User: The target is an Lrp/AsnC ligand binding domain-containing protein from the Rhizobium/Agrobacterium group.

Target sequence: MKPIFVQLQCAPGKTYEVADAIYKAEIVSELYSTSGEYDLLMKVYLTEDEDVGKFVNEKIASIPGISRSLTTMTFTAF

Starting nanobody: QVQLVESGGGLVQPGRSLRLSCAASGYTISYRAMAWYRQAPGKQRELVASIRSSGTTDYADSVKGRFTISRDNGKNTVYLQMNSLKPEDTAVYYCNVRYGGYWGQGTQVTVSS

In silico complex, binder last:
Amino acid sequence: MKPIFVQLQCAPGKTYEVADAIYKAEIVSELYSTSGEYDLLMKVYLTEDEDVGKFVNEKIASIPGISRSLTTMTFTAF
Amino acid sequence: QVQLVESGGGLVQPGRSLRLSCAASGYTISYRAMAWYRQAPGKQRELVASIRSSGTTDYADSVKGRFTISRDNGKNTVYLQMNSLKPEDTAVYYCNVRYGGYWGQGTQVTVSS
């Protein structure tokens, strides 16, 4: 089973609030703070019948303080 | 090193009940959403029921009113009470952390005359 990764860019000063909201929503396998253009990296395992776009629109886009999100699907594990 | 061990499956007649248990070790479930999934032969694994750390539950339409998910954080265990069983409930049942990637061996439930 392959994960998806979601990178989040947070509004200035909002990274911890966003991380806390993600944890409290219980929608992530692993969550990391990151350097660079994005502030947070989510690792999420979805079953094959779950829609990635629906997950993002319903679970992530509603969390206040997120400026941008980037979803990366995976195909092959090396 | 999470271990999730499912038990309580068996062969039962339509209309009967079973209670599945999922014992977790190496991981404390108190602060995570937990879920039951099932996989019938030749089909994809599907979400059956979930329970958040708050106790809030959600169910697949096919099991609403018949199945009840619950948790006992003191025993680090999740349960699935399965009432009014139908042949279409026949599957291997798995528990997992919601949105996690670990899978155990599951427990077989067979509903047949």
């Amino acid at each position: 089973m392959k994960p998806i990764f979601v990178q989040l860019q947070c509004a200035p000063g909002k990274t911890y609030e966003v991380a806390d909201a993600i944890y409290k929503a219980e929608i992530v396998s692993e969550l990391y703070s990151t350097s660079g253009e994005y502030d947070l990296l989510m690792k999420v395992y979805l079953t094959e019948d779950e829609d990635v776009g629906k997950f993002v629109n319903e679970k992530i886009a509603s969390i206040p303080g997120i400026s941008r999100s980037l979803t990366t699907m995976t195909f092959t594990a090396f | 090193q999470v271990q999730l061990v499912e038990s309580g499956g068996g062969l039962v007649q339509p209309g009967r009940s079973l209670r599945l248990s999922c014992a977790a070790s190496g991981y404390t479930i108190s602060y995570r959403a937990m879920a039951w999934y099932r996989q019938a032969p030749g089909k994809q694994r599907e979400l059956v029921a979930s329970i958040r750390s708050s106790g809030t539950t959600d169910y697949a339409d096919s099991v609403k009113g018949r199945f009840t998910i619950s948790r006992d954080n003191g025993k680090n265990t999740v349960y699935l009470q399965m009432n009014s069983l139908k042949p279409e409930d026949t599957a291997v049942y798995y528990c997992n952390v919601r949105y996690g990637g670990y899978w155990g061996q599951g427990t077989q439930v067979t509903v047949s005359s």

How does the nanobody sit on it?

Expert: Nothing here comes from an assay: structures and binding effects alike are a model's predictions. Numbering is sequential along each chain, with no antibody scheme.

In CDR1, R32 hydrogen-bonds to the backbone of target V28. A33 rests against E26 in a target loop and bonds to it through its backbone, while S53 in CDR2 does so through both backbone and side chain. In CDR3, R98 makes a salt bridge with target E50, and Y99 lies against target I27, V44, L46 and F55, pairing its backbone with that of Y45. Framework residues Y37, Q44 and W103 meet target T47, E48 and M1, respectively.

Each mutant is compared with the parent, the best design so far.

User: What does R52K/G100I do?

Expert: It ranks about the same, so the parent stays. Binder R52 only grazes target K24, A25 and E26, and the lysine grazes E26 alone. In CDR3, isoleucine settles against target S29, which glycine hardly reaches. Binder R45 also meets target E48, and Y99 gains a hydrogen bond to target E50, yet these additions bring no net gain.

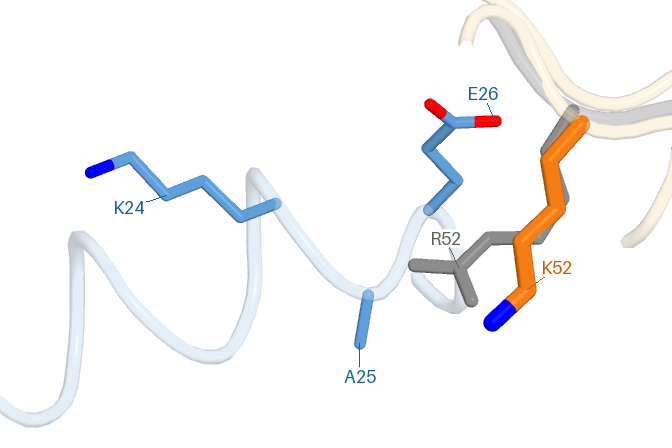
R52K beside target K24, A25 and E26, with the old side chain gray, the new one orange and target residues blue. Here and below, any dashes link polar atoms that lie close in one sampled model; some don't hold up in repeat predictions, and the text doesn't count them.

User: And Y31R/Y99R?

Expert: Predicted affinity falls sharply. The model cannot place this mutant reliably, so its new contacts are unknown. Binder Y31 only brushes target E26, whereas Y99 covers a hydrophobic patch that probably suits a charged arginine poorly.

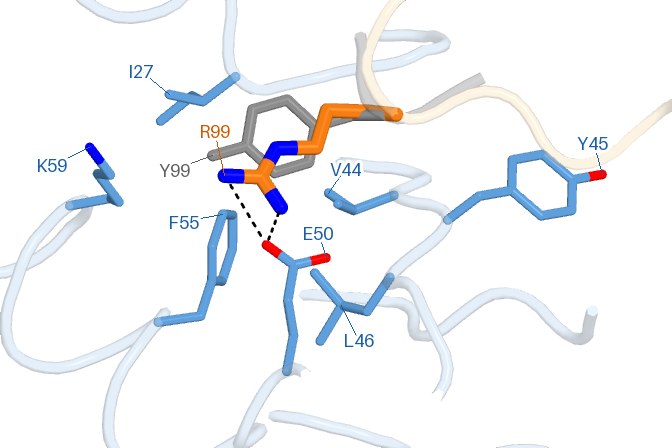
Y99R with target I27, V44, Y45, L46, E50, F55 and K59.

User: What about R98K/Y99A/G101R, all in CDR3?

Expert: It ranks far worse, with no dependable pose. Lysine keeps the charge that R98 offers target E50, but alanine removes the ring from the hydrophobic patch, and arginine adds bulk where G101 skims target Y45. Their separate costs are unknown.

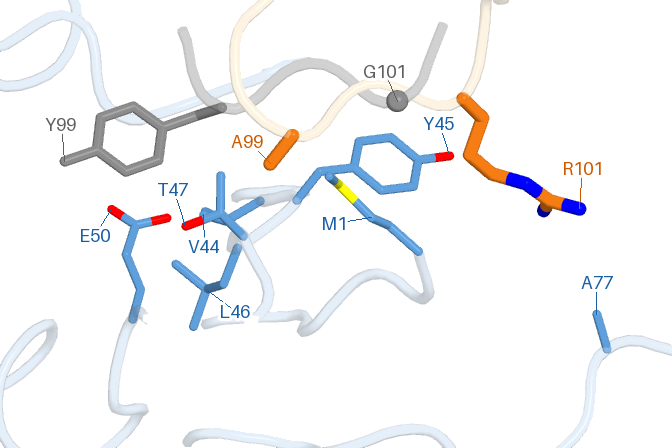
Y99A and G101R near target M1, V44, Y45, L46, T47 and E50.

User: How does A33R/T56S compare?

Expert: Predicted affinity is essentially unchanged, and neither change is kept. Binder R33 still leans on target E26, but loses alanine's backbone hydrogen bond and brings positive charge near target K59. Position 56 in CDR2 makes no lasting contact either way.

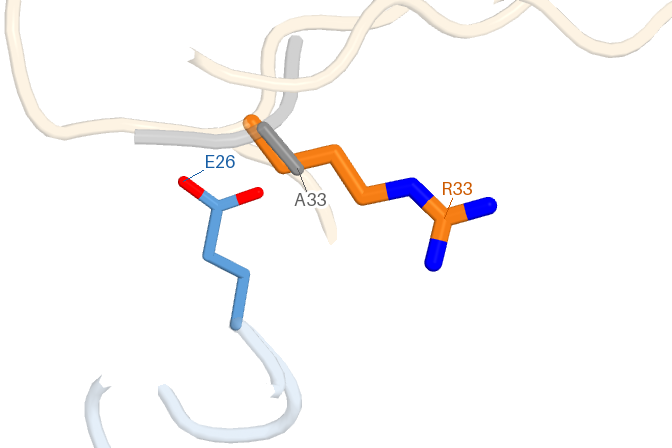
A33R next to target E26.

User: Suppose the changes are R32H/A33R/S53H.

Expert: The modelled interaction gets much weaker, and the pose is uncertain. A33R is tolerated in the previous mutant, so suspicion falls on the histidines. They replace binder side chains that hydrogen-bond to target V28 and E26, and may not reproduce that geometry.

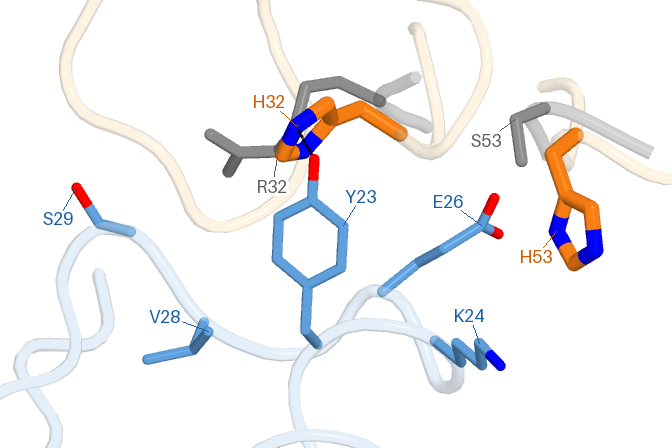
R32H and S53H with target Y23, K24, E26, V28 and S29.

User: What happens with Y31F/A33G/Y99F?

Expert: This mutant ranks worse and has no reliable placement. Both binder tyrosines keep their rings but lose their hydroxyls, while glycine removes the methyl beside target E26 and may loosen CDR1. Keeping the rings is not enough in this combination.

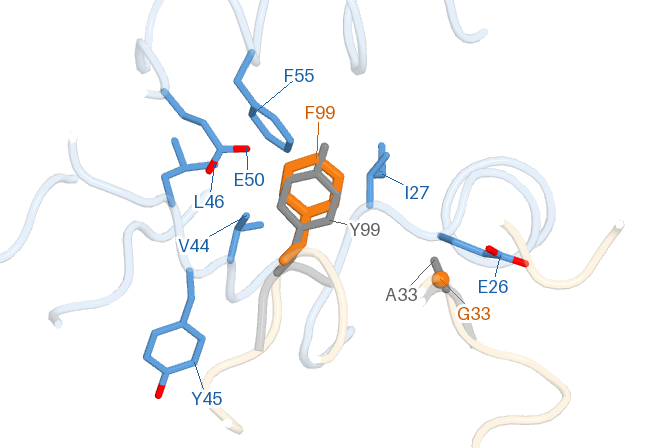
Y99F and A33G with target E26, I27, V44, Y45, L46, E50 and F55.

User: And R32Y/A33Y/G100L?

Expert: Predicted affinity drops steeply, and no trustworthy pose emerges. The mutant replaces the arginine that bonds to target V28 and adds bulk near target E26 and S29. Losing that bond or crowding the surface could be responsible, but no change is isolated.

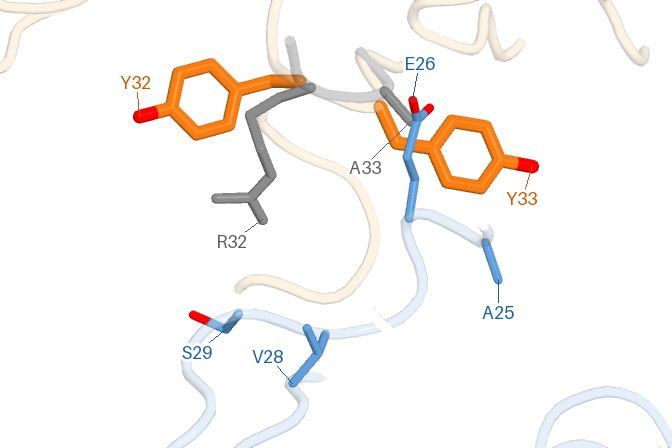
R32Y and A33Y overlaid on the parent's pose, near target A25, E26, V28 and S29.

User: What comes of S30R/G100A?

Expert: The modelled interaction gets much stronger, and this becomes the parent. Binder position 30 in CDR1 has no persistent contact before or after, and A100, like glycine, only skims target S29 and Y45. Y99 gains a hydrogen bond to target E50, but it also does so in R52K/G100I without benefit, so the contacts leave the gain largely unexplained. Alanine may steady CDR3 by restricting its backbone.

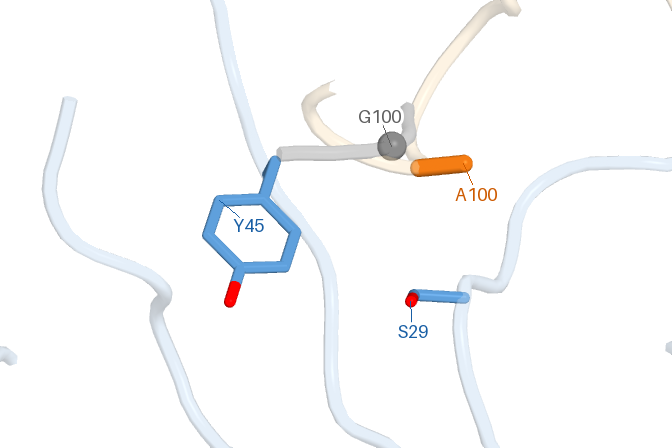
G100A beside target S29 and Y45.

User: How does S53K/Y99L fare?

Expert: It ranks far worse, without a credible pose. Lysine could in principle pair with target E26, but is much longer than the serine bonded there. Leucine keeps binder position 99 hydrophobic, yet has neither a flat ring nor a hydroxyl for target E50.

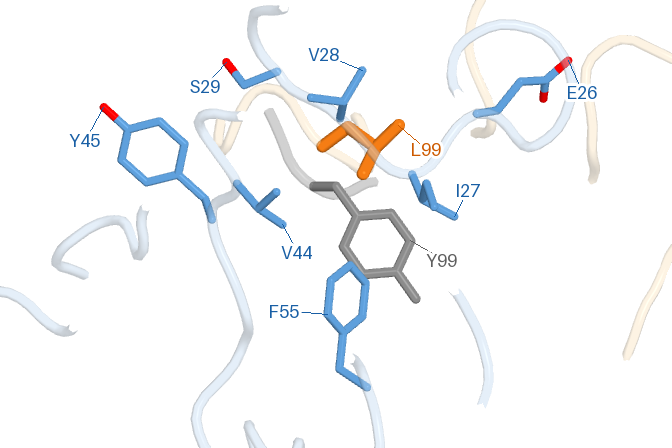
Y99L overlaid on the parent's pose, with target E26, I27, V28, S29, V44, Y45 and F55.

User: What about R32E/R52G/S53G?

Expert: Predicted affinity falls a long way, and the model finds no convincing placement. In this parent, binder R52 hydrogen-bonds to the backbone of target A25, so every replaced residue has a bond to lose. Glutamate near target E26 may add repulsion.

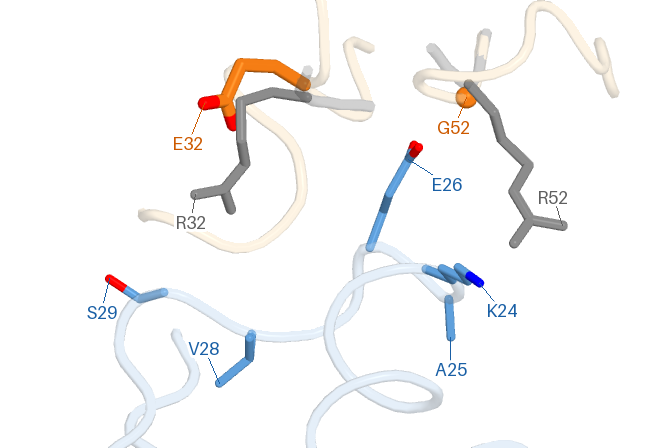
R32E and R52G overlaid on the parent's pose, near target K24, A25, E26, V28 and S29.

User: And A33N/A100G?

Expert: The modelled interaction becomes much weaker. Binder N33 keeps the backbone bond to target E26, lies against that residue and adds a hydrogen bond to its backbone. However, G100 only brushes target M1, S29 and Y45, Y99 loses its bond to target E50, and W103 loses the contact it has with target T47 in the parent. This fits a steadying role for A100, though asparagine may share the cost.

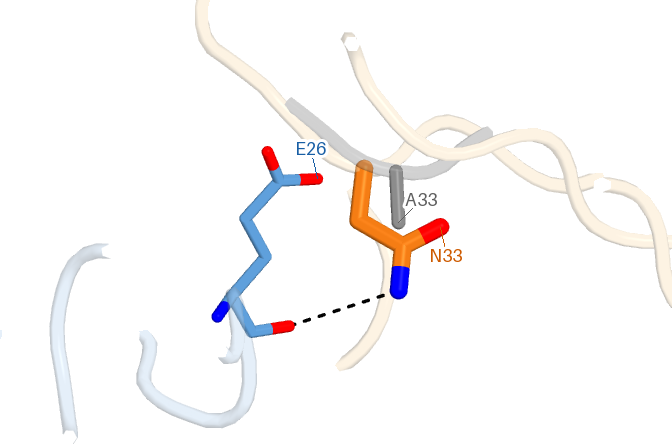
A33N beside target E26.

User: What is the result for Y99E/G101D?

Expert: It ranks far worse, and its pose is unresolved. Glutamate replaces the binder's ring on the hydrophobic patch, and aspartate replaces a glycine near target Y45. Both add negative charge facing a site with E26, E48 and E50, so repulsion and lost packing are plausible causes.

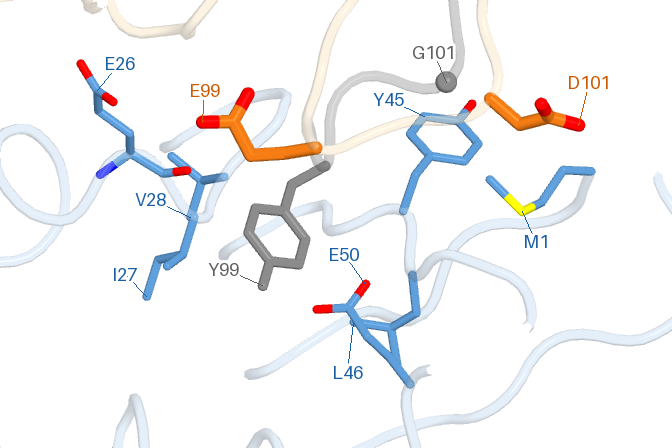
Y99E and G101D with target M1, E26, I27, V28, Y45, L46 and E50.

User: How about T28S/A33Y/T57A?

Expert: Predicted affinity rises, making this the new parent. Binder positions 28 and 57 have no stable target contact before or after. Y33 lies against target E26, giving up alanine's backbone bond. R52 gains a salt bridge to E26, although it sits near the like-charged target K59. A100 now rests on target S29, and Y99 pairs its backbone with S29 too.

Y33 is the likeliest contributor, since it alone of the three touches the target, but it is not isolated. Its presence here suggests that it does not by itself explain the fall with R32Y/A33Y/G100L.

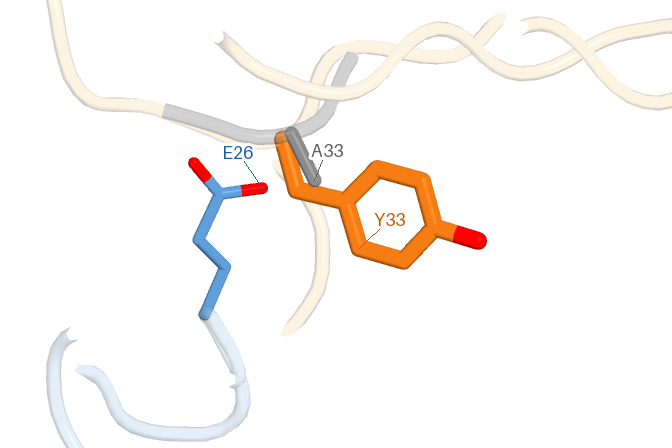
A33Y against target E26.

User: What does R52S/Y99W give?

Expert: A much weaker modelled interaction. Binder S52 hardly reaches target E26, losing both the salt bridge and the bond to A25. W99 keeps target I27, V44 and F55 and its bonds to Y45 and E50, and it touches K59. But it stops packing against L46 and E50 and loses the S29 backbone pairing, so the larger ring may fit less well.

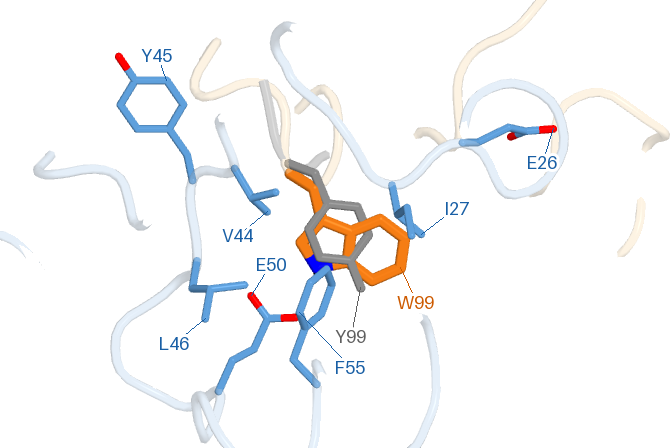
Y99W with target E26, I27, V44, Y45, L46, E50 and F55.

User: And R32S/Y33F/Y99F?

Expert: Predicted affinity falls heavily. Binder S32 loses the bond to target V28, while F33 still lies against E26. F99 retains the hydrophobic patch and the pairing with target Y45, but loses its contact with E50 and the pairing with S29. With the hydrophobic packing largely intact, the missing polar contacts are the likely cost.

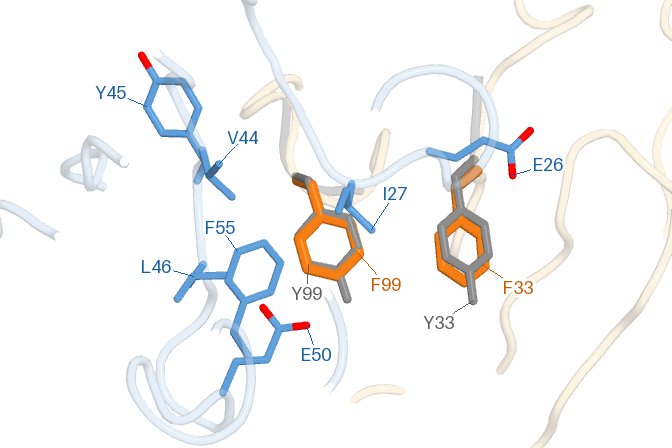
Y99F and Y33F with target E26, I27, V44, Y45, L46, E50 and F55.

User: Where does Y31H/Y99R land?

Expert: It ranks far worse, with no secure pose. Binder Y31 again has only a glancing contact with target E26 to lose. As with Y31R/Y99R, the likelier problem is charge on the hydrophobic patch, even with target E50 nearby.

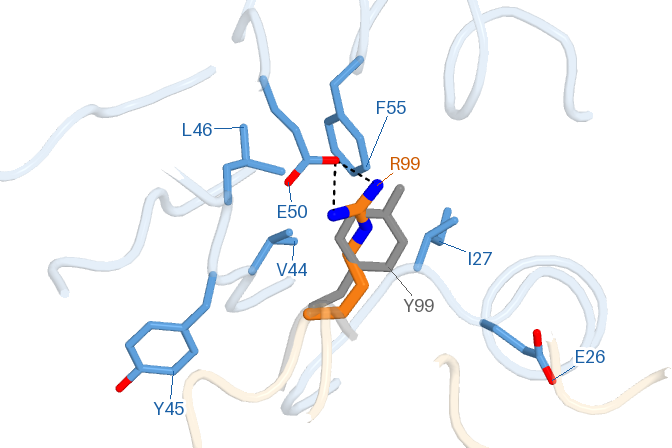
Y99R among target E26, I27, V44, Y45, L46, E50 and F55.

User: What about Y33I/A100G?

Expert: The modelled interaction weakens greatly. Binder I33 still meets target E26, and G100 trades packing against target S29 for a backbone hydrogen bond. Elsewhere, binder Y37 loses target T47, R52 its bond to A25, and Y99 its pairing with S29. Such scattered losses suggest a shifted fit. Both mutants that restore G100 fall far, though each also changes position 33.

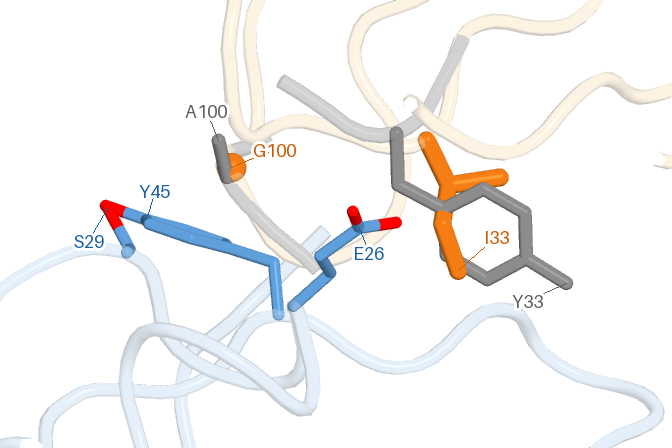
A100G and Y33I near target E26, S29 and Y45.

User: And R32Q/R52N/A100Y?

Expert: Predicted affinity is far lower, and the placement is unreliable. Shorter, neutral amides replace the binder arginines that reach target V28, A25 and E26, ruling out the salt bridge from position 52. Tyrosine may also crowd target S29, where alanine fits.

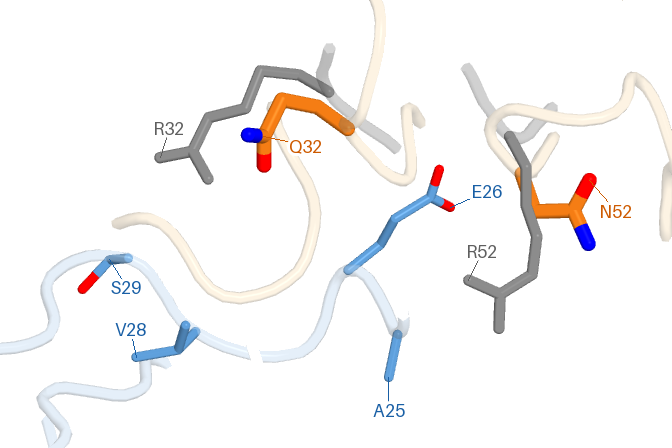
R52N and R32Q with target A25, E26, V28 and S29.

User: Which design is best overall?

Expert: The one carrying T28S/S30R/A33Y/T57A/G100A. It ranks far better than the start, and its predicted interface is moderately confident.

Final sequence: QVQLVESGGGLVQPGRSLRLSCAASGYSIRYRYMAWYRQAPGKQRELVASIRSSGTADYADSVKGRFTISRDNGKNTVYLQMNSLKPEDTAVYYCNVRYAGYWGQGTQVTVSS

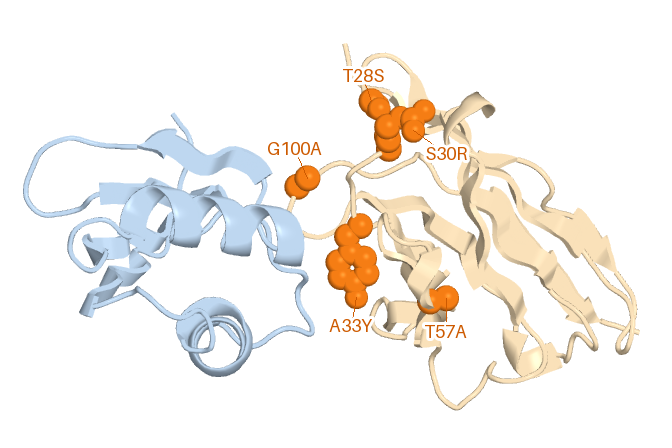
The whole final complex, with the target pale blue, the binder pale orange and side chains that differ from the start as orange spheres.

User: What does this target want from a binder?

Expert: The predictions favor tyrosine at binder position 99, with its ring on target I27, V44, L46 and F55, its hydroxyl toward E50 and its backbone paired with S29 and Y45. Every mutant replacing it ranks worse, though each carries other changes. Beside it, they favor alanine at 100 against target S29, and the best design keeps R98 paired with E50.

Around the target's E26 loop, they favor R32 bonding to the V28 backbone, a small hydrogen-bonding S53, and R52 reaching A25 and E26 once Y33 lies against E26. Framework Y37 and W103 supply aromatic contact with target T47. Binder S28, R30 and A57 come along without steady contacts, and their individual value is unknown.

The predictions argue against charged or non-aromatic residues at 99, returning to glycine at 100, replacing R32 or S53, and adding acidic side chains opposite this glutamate-rich site. They favor an extra contact only when the existing fit around target E26 and the hydrophobic patch survives.